Student: The target is a HicB family antitoxin from a type II toxin-antitoxin system in Terrabacteria. Its sequence is: MLTRDQYLKIPYVLVIESVPGPDGEWCRRASFPEVPGAVAEAESAIEAMDVAEERRVKIILDWLDAGIPVPVPRPPLES

The starting binder, a nanobody, is: QVQLQESGGGLVQPGGSLRLSCAASGRTESIDTLSWFRQAPGKEREFVAVAYWGGYGTFYADSVQGRFTVSRDDAKNTVYLQMNSLKPEDTAVYYCAILGYDGSSSSSLYWGQGTQVTVSS

A model of the two together, with the target as the first chain:
């Protein structure tokens, strides 16, 4: 069983993409597909990443506090 | 304000099946995680099953793996728990829970009132 700190350090996949904004202008979207809901859009990629990261942390902690399992990606083979 | 109503509980013999439903009303927007917990007399509430948002699948407690199936119908804001091969150890009050996010930094955890499942000869 992982500790809370270990769950927060899991190296989830981060996806950055360009998407149309509300006014048709380009925006950046950052998301962690393995952590549903950890997504943010902003004018800059750095801002979108920072907000998505904050949301990832909050979602994981909320899952842990509620007793809902946190998805854990299968690690590379190691012995 | 989100309200949850569980249904489908009852008395069943060992080896039997039940299907629980949990209908949500007054939901907030966007992303949520739908789950089932249970609490047997004299024990702490324990996790049973979860259906993650966005097609990220499901996950089950070891004690119910292979016997229970969780599913969701987003159009009806309803989560289901199909319980097969029931054992006396499955006797408990079953609660549904929704952990929802509105696309900001806020989140909300909602619980139903519970539905009794009794597995007895």
């Amino acid at each position: 069983m992982l500790t809370r700190d270990q769950y927060l350090k899991i190296p989830y996949v981060l996806v950055i993409e360009s998407v149309p904004g509300p006014d048709g202008e380009w925006c950046r979207r950052a998301s962690f597909p393995e952590v549903p809901g950890a997504v943010a859009e902003a004018e800059s990629a750095i801002e979108a990443m920072d907000v998505a990261e904050e949301r990832r942390v909050k979602i994981i902690l909320d899952w842990l506090d509620a007793g809902i399992p946190v998805p854990v990606p299968r690690p590379p083979l190691e012995s | 304000q989100v309200q949850l109503q569980e249904s489908g509980g009852g008395l069943v013999q060992p080896g039997g099946s039940l299907r629980l439903s949990c209908a949500a009303s007054g939901r907030t927007e966007s992303i949520d995680t739908l789950s089932w917990f249970r609490q047997a007399p004299g024990k702490e509430r324990e996790f049973v099953a979860v259906a993650y948002w966005g097609g990220y699948g499901t996950f089950y407690a070891d004690s119910v793996q292979g016997r229970f199936t969780v599913s969701r119908d987003d159009a009806k804001n309803t989560v289901y728990l199909q319980m097969n091969s029931l054992k006396p150890e499955d006797t408990a009050v079953y609660y549904c829970a929704i952990l929802g996010y509105d696309g900001s930094s806020s989140s909300s955890l909602y619980w139903g009132q519970g539905t009794q499942v009794t597995v007895s000869s």

Where does it sit?

Tutor: Against a target helix bearing Asp62 and Trp63, and loops around Pro36 and Pro69. Numbering is sequential along each chain, not by an antibody scheme. The structures and binding outcomes are all computed, not measured. Each trial mutates the parent, the best binder so far.

Student: Binder Leu99, in CDR3, packs against target Asp62. Could Leu99His tighten the hold?

Tutor: No, a looser hold is predicted. No reliable pose emerges, but a polar ring may fit poorly where leucine packs.

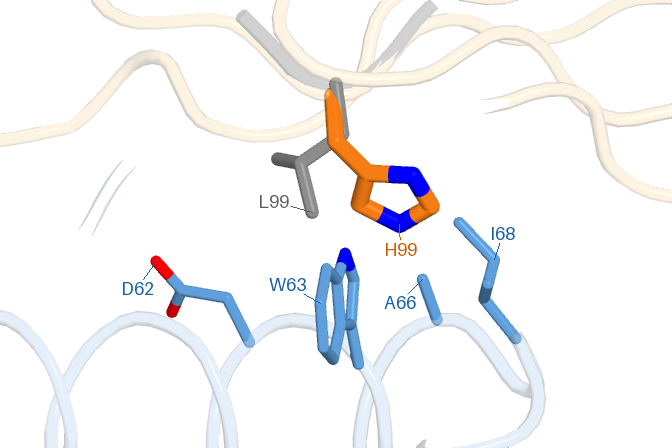
Leu99His on the parent's pose near target Asp62 and Trp63, with the old side chain gray, the new orange and target residues blue. In every panel, a dashed line is a polar contact in that particular model; the text counts only contacts that most of the models share.

Student: Ser105 in CDR3 grazes target Lys58. Which way does Ser105Thr move binding?

Tutor: Neither way, in the prediction. Threonine also just grazes Lys58, so its extra methyl apparently adds little.

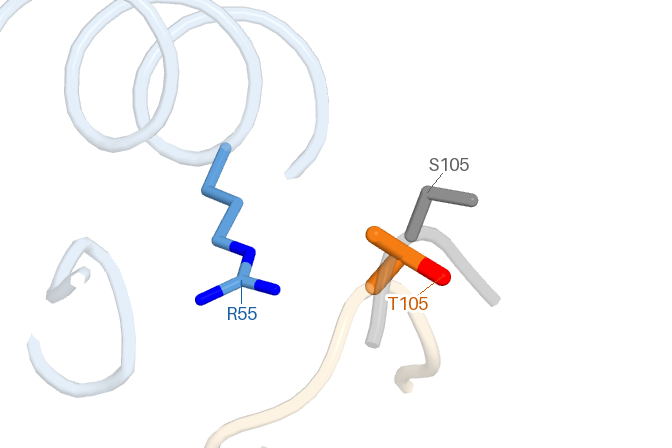
Ser105Thr near target Arg55.

Student: Ser107 in CDR3 hydrogen-bonds to target Lys58 and Asp62. Is binding lower or higher after Ser107Tyr?

Tutor: Predicted binding is lower, with no dependable pose. Tyrosine probably holds its hydroxyl too far out to replace serine's.

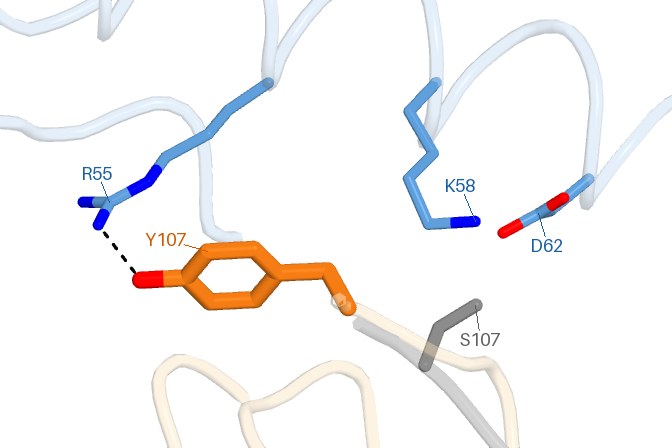
Ser107Tyr near target Arg55, Lys58 and Asp62.

Student: Tyr52 in CDR2 packs against target Pro36 and Trp63 and hydrogen-bonds to Pro69's backbone. What happens with Tyr52Leu?

Tutor: Predicted binding deteriorates, and the pose is uncertain. Leucine lacks both ring and hydroxyl, and either loss could matter.

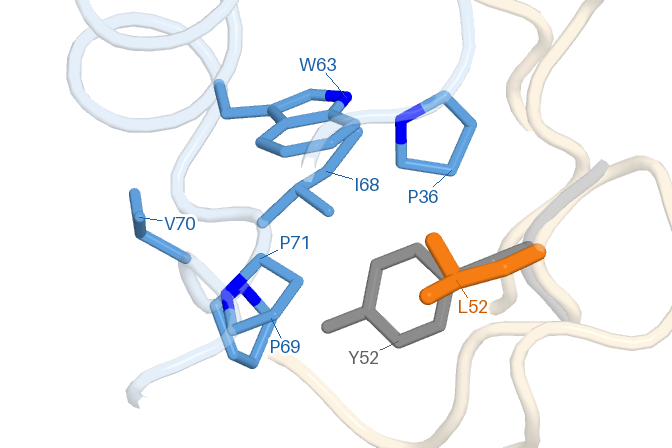
Tyr52Leu on the parent's pose near target Pro36, Trp63 and Pro69.

Student: Tyr56 in CDR2 rests on target Pro36. Does Tyr56Phe bind less or more avidly than the parent?

Tutor: About equally, as modelled. Phenylalanine packs against target Pro33, Glu34 and Pro36, so this hydroxyl seems dispensable.

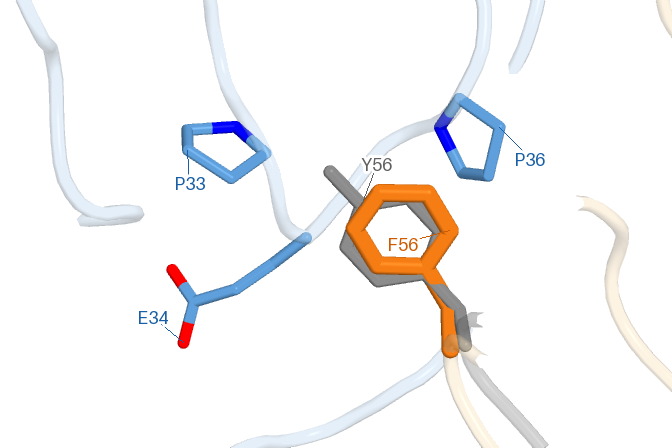
Tyr56Phe near target Pro33, Glu34 and Pro36.

Student: Thr33 in CDR1 hydrogen-bonds to target Trp63, Tyr52 to Pro69's backbone, and Tyr101 in CDR3 packs against target Ile59. Would Thr33Ser, Tyr52Phe and Tyr101Thr together help engagement?

Tutor: No, they are predicted to hinder it, leaving no trustworthy pose. All three trim contacting side chains, and this trial cannot apportion blame.

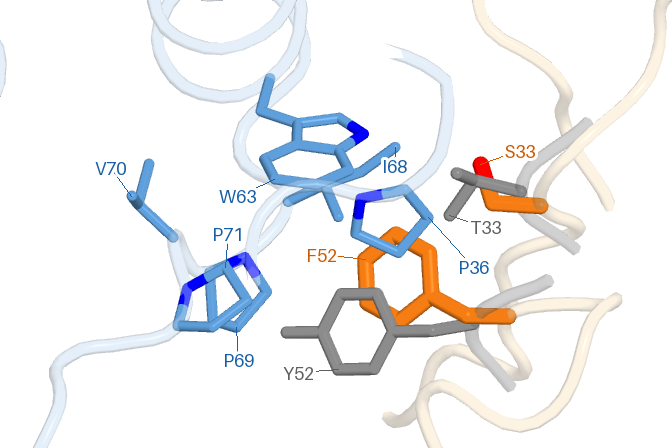
Tyr52Phe and Thr33Ser on the parent's pose near target Pro36, Trp63 and Pro69.

Student: Ile31 in CDR1 has no steady contact. Could Ile31Val give a tighter hold?

Tutor: No, the predicted hold stays similar. Valine touches target Pro36, but this modest contact seems to add little.

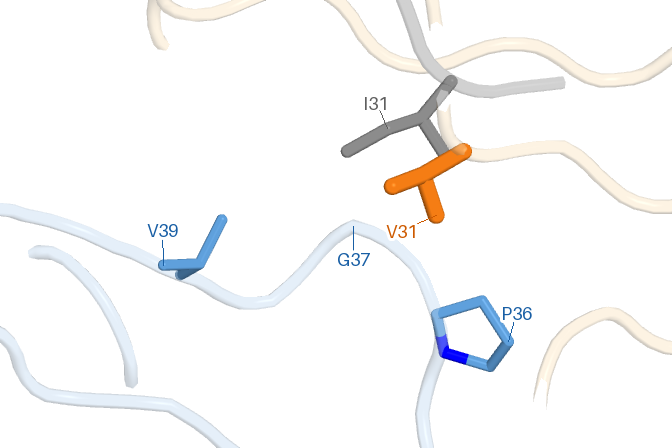
Ile31Val near target Pro36, Gly37 and Val39.

Student: Ser104 in CDR3 also lacks a steady partner. Which direction does binding take with Ser104Leu?

Tutor: Upward: predicted binding improves, and this becomes the parent. Leucine reaches target Val51, while binder Thr33 gains packing against target Trp63. The added nonpolar contact may help seat the binder.

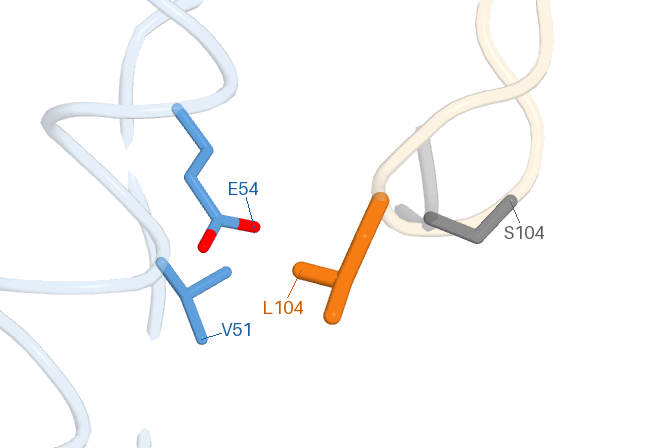
Ser104Leu near target Val51 and Glu54, with the old binder laid onto the new pose.

Student: Gly57 in CDR2 makes no lasting contact. Is binding lower or higher after Gly57Arg?

Tutor: Higher, by prediction, so arginine is carried forward. It only brushes target Pro33 and Glu34, and binder Tyr56 loses target Pro36. Attraction to the acidic Glu34 is plausible, though these contacts hardly explain the gain.

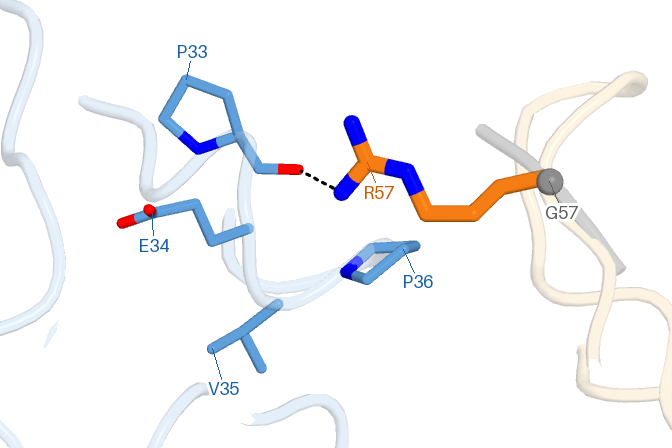
Gly57Arg near target Pro33, Glu34 and Pro36.

Student: Phe59 in CDR2 packs against target Pro69, Leu104 now against target Glu54, and Ser107 bonds to target Lys58 and Asp62. What happens with Phe59Trp, Leu104Tyr and Ser107Thr together?

Tutor: Predicted binding deteriorates sharply. Tryptophan keeps Pro69, threonine keeps both bonds, and tyrosine packs against target Arg55, adding a backbone hydrogen bond. However, binder Trp53 loses target Gly37, and binder Tyr101 its packing on Asp62. The extra bulk may shift the binder, but no single mutation can be blamed.

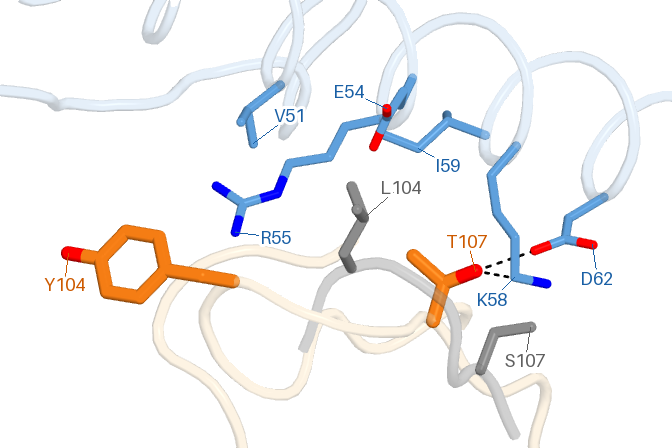
Ser107Thr and Leu104Tyr near target Glu54, Arg55, Lys58 and Asp62.

Student: Leu99 still packs against target Asp62. On this parent, does Leu99His bind less or more avidly?

Tutor: Far less avidly, in the prediction, again without a reliable pose. The accumulated mutations apparently cannot compensate.

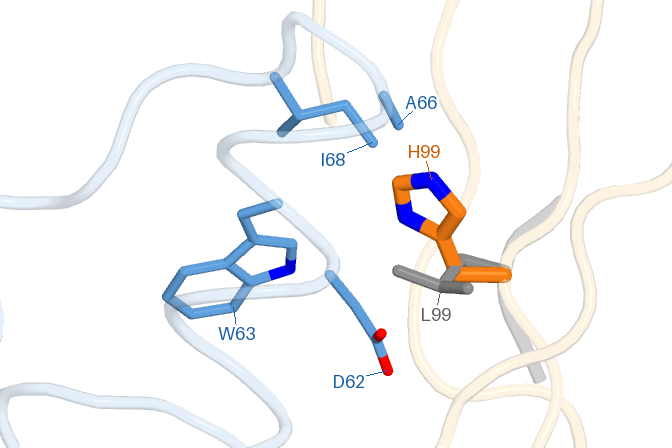
Leu99His on the parent's pose near target Asp62, Ala66 and Ile68.

Student: In CDR3, Gly103 has no steady contact, Leu104 touches target Glu54, and Ser105 grazes target Lys58. Would Gly103Asp, Leu104Ser and Ser105Gly together help engagement?

Tutor: Yes, they are predicted to help, and all three enter the parent. Aspartate lightly touches target Arg55, serine has no steady partner, and glycine grazes Lys58. Binder Arg57 gains a hydrogen bond to target Glu34's backbone. Charge pairing or a changed loop shape might contribute, but the credit is collective. Leucine at 104 evidently isn't essential.

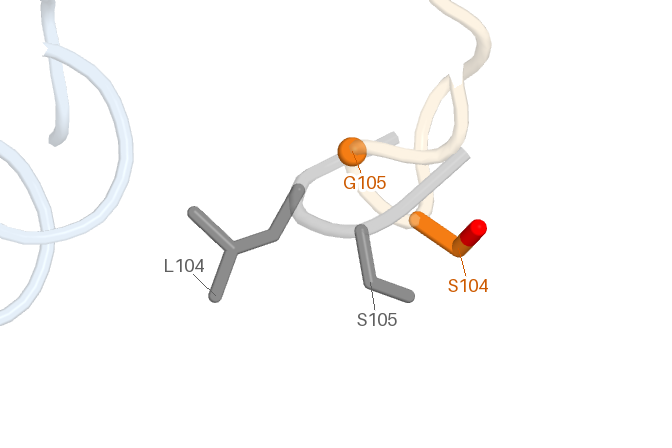
Leu104Ser and Ser105Gly, with the old binder laid onto the new pose and no target residue close enough to draw.

Student: With that loop changed and Leu99 still against target Asp62, could Leu99His tighten the hold?

Tutor: No, the predicted hold is much looser and the pose unresolved. The same direction on three parents suggests that histidine itself is a poor fit.

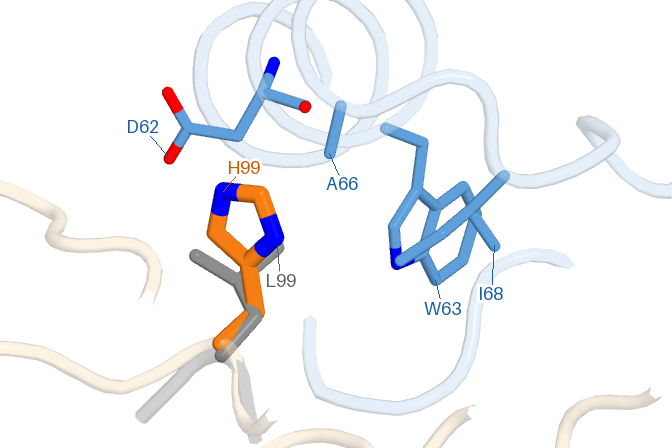
Leu99His on the parent's pose near target Asp62, Trp63 and Ile68.

Student: Tyr52 now packs against target Pro36, Trp63 and Pro71, still bonding to Pro69's backbone. Which way does Tyr52Phe alone move binding?

Tutor: Downward: predicted binding deteriorates. The ring keeps its packing and adds target Ile68, and binder Tyr56 gains contacts. But the Pro69 bond disappears, as does binder Arg57's bond to target Glu34. The hydroxyl therefore seems important, which also fits the leucine result.

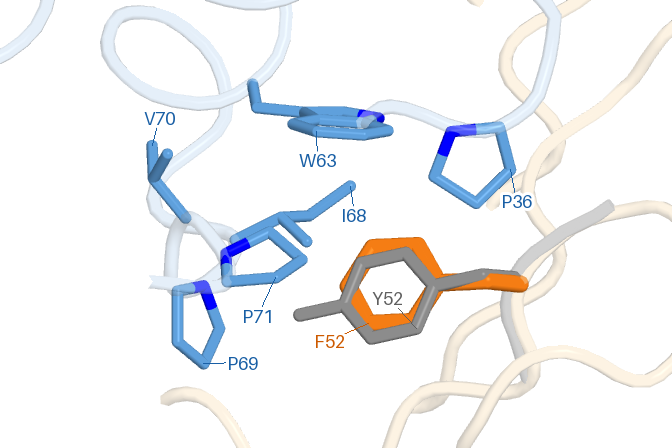
Tyr52Phe near target Pro36, Trp63, Pro69 and Pro71.

Student: Asp32 in CDR1 has no consistent contact. Is binding lower or higher after Asp32Asn?

Tutor: Much lower, as computed. Asparagine hydrogen-bonds to target Trp63 and Pro36's backbone. Meanwhile, binder Thr33 loses its Trp63 bond and its packing on target Ile68, and binder Ile31 leaves target Gly37. The new bonds seem to displace a more useful CDR1 arrangement.

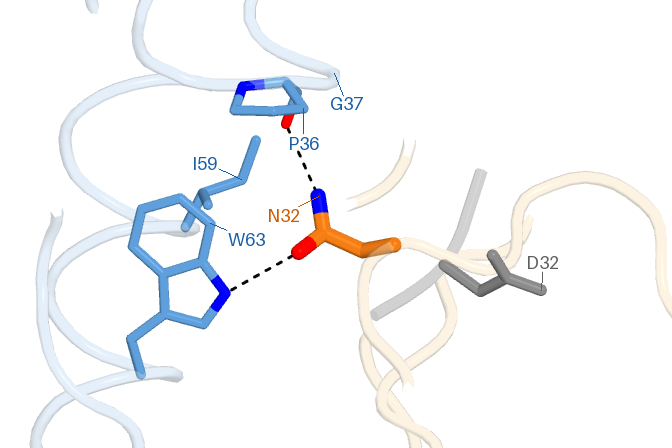
Asp32Asn near target Pro36, Gly37 and Trp63.

Student: Arg57 bonds to target Glu34's backbone and packs against Pro71. What happens with Arg57Tyr?

Tutor: Predicted binding deteriorates. Tyrosine packs against target Pro36 instead, giving up both contacts. Arginine's flexible reach and positive charge probably suit this loop better.

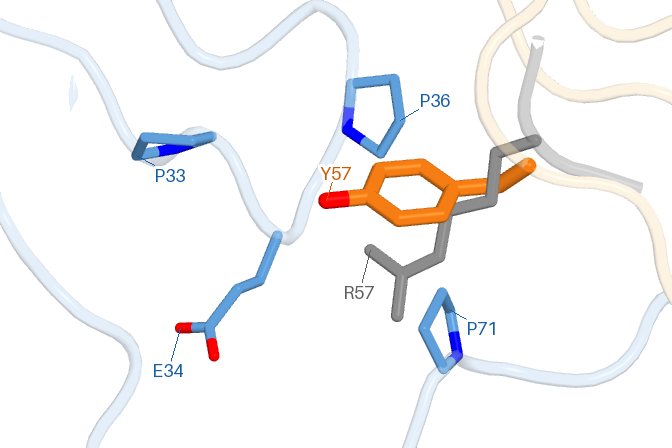
Arg57Tyr near target Glu34, Pro36 and Pro71.

Student: Trp53 in CDR2 covers target Pro36 and Gly37. Does Trp53Ala bind less or more avidly?

Tutor: Far less avidly, by prediction. Alanine scarcely reaches Pro36. Binder Tyr52 also loses Pro36, and binder Thr33 its packing on target Trp63. The broad ring likely both covers the loop and steadies its neighbors.

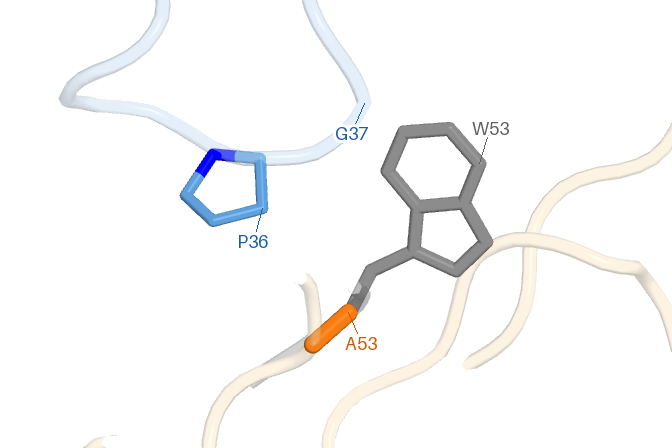
Trp53Ala near target Pro36 and Gly37.

Student: Gly55 in CDR2 has no steady partner. Would Gly55Thr help engagement?

Tutor: No, it is predicted to hinder it greatly. Threonine touches target Glu34, and binder Asp32 and Asp103 gain contacts. Yet binder Thr33 loses its Trp63 bond and Ile68 packing on the target, and binder Ile31 loses target Gly37. Glycine may permit a turn that branched threonine distorts.

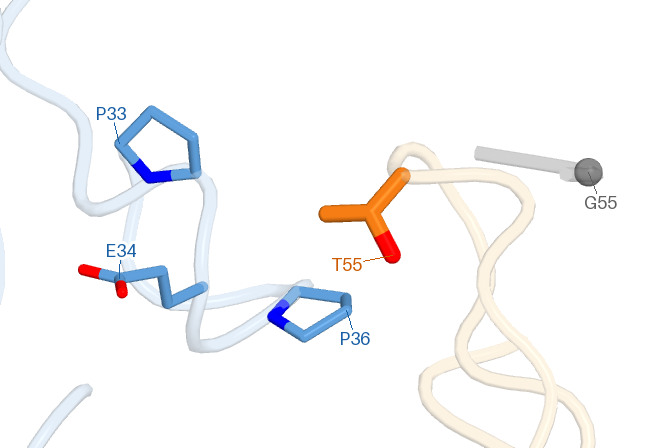
Gly55Thr near target Pro33, Glu34 and Pro36, with the old binder laid onto the new pose.

Student: Ser106 in CDR3 grazes target Lys58. Could Ser106Arg give a tighter hold?

Tutor: No, the predicted hold stays similar, so the parent stands. Arginine also just grazes Lys58, perhaps pointing toward solvent.

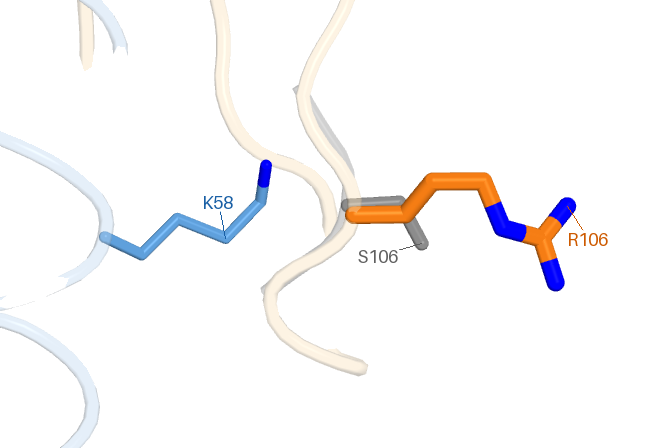
Ser106Arg near target Lys58.

Student: Which design is best overall?

Tutor: The one carrying Gly57Arg, Gly103Asp and Ser105Gly, with position 104 back to serine. Its predicted binding is far better than the starting binder's, with moderate confidence in the interface. Its sequence is: QVQLQESGGGLVQPGGSLRLSCAASGRTESIDTLSWFRQAPGKEREFVAVAYWGGYRTFYADSVQGRFTVSRDDAKNTVYLQMNSLKPEDTAVYYCAILGYDDSGSSSLYWGQGTQVTVSS

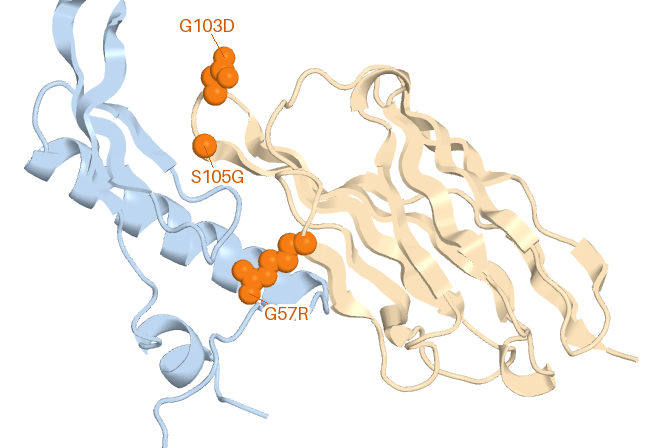
The final complex, with the target pale blue, the binder pale orange and side chains that differ from the start as orange spheres.

Student: What does this target want from a binder?

Tutor: The predictions favor aromatic cover for the target's proline-rich loops: binder Trp53 over Pro36 and Gly37, and binder Tyr52 with its hydroxyl reaching Pro69's backbone. They also favor a long, positive Arg57 reaching target Glu34.

Along the target helix, they favor the binder's nonpolar Leu99 against Asp62 and small, polar Ser107 bonding to Lys58 and Asp62. Binder Thr33 bonds to target Trp63, Tyr101 lies along that helix, and Phe37, Phe47, Val50 and Phe59 cover the target's Gly67 to Pro69 stretch, though none of these is tested alone. The binder's Asp103, Ser104 and Gly105 are favored as a set, while positions 31, 56 and 106 tolerate the substitutions tried.

In the binder, the predictions argue against histidine at 99, tyrosine at 57 or 107, and trimming 52 or 53. They also favor keeping Asp32 and Gly55, whose replacements gain contacts but cost Thr33 its bond to the target's Trp63.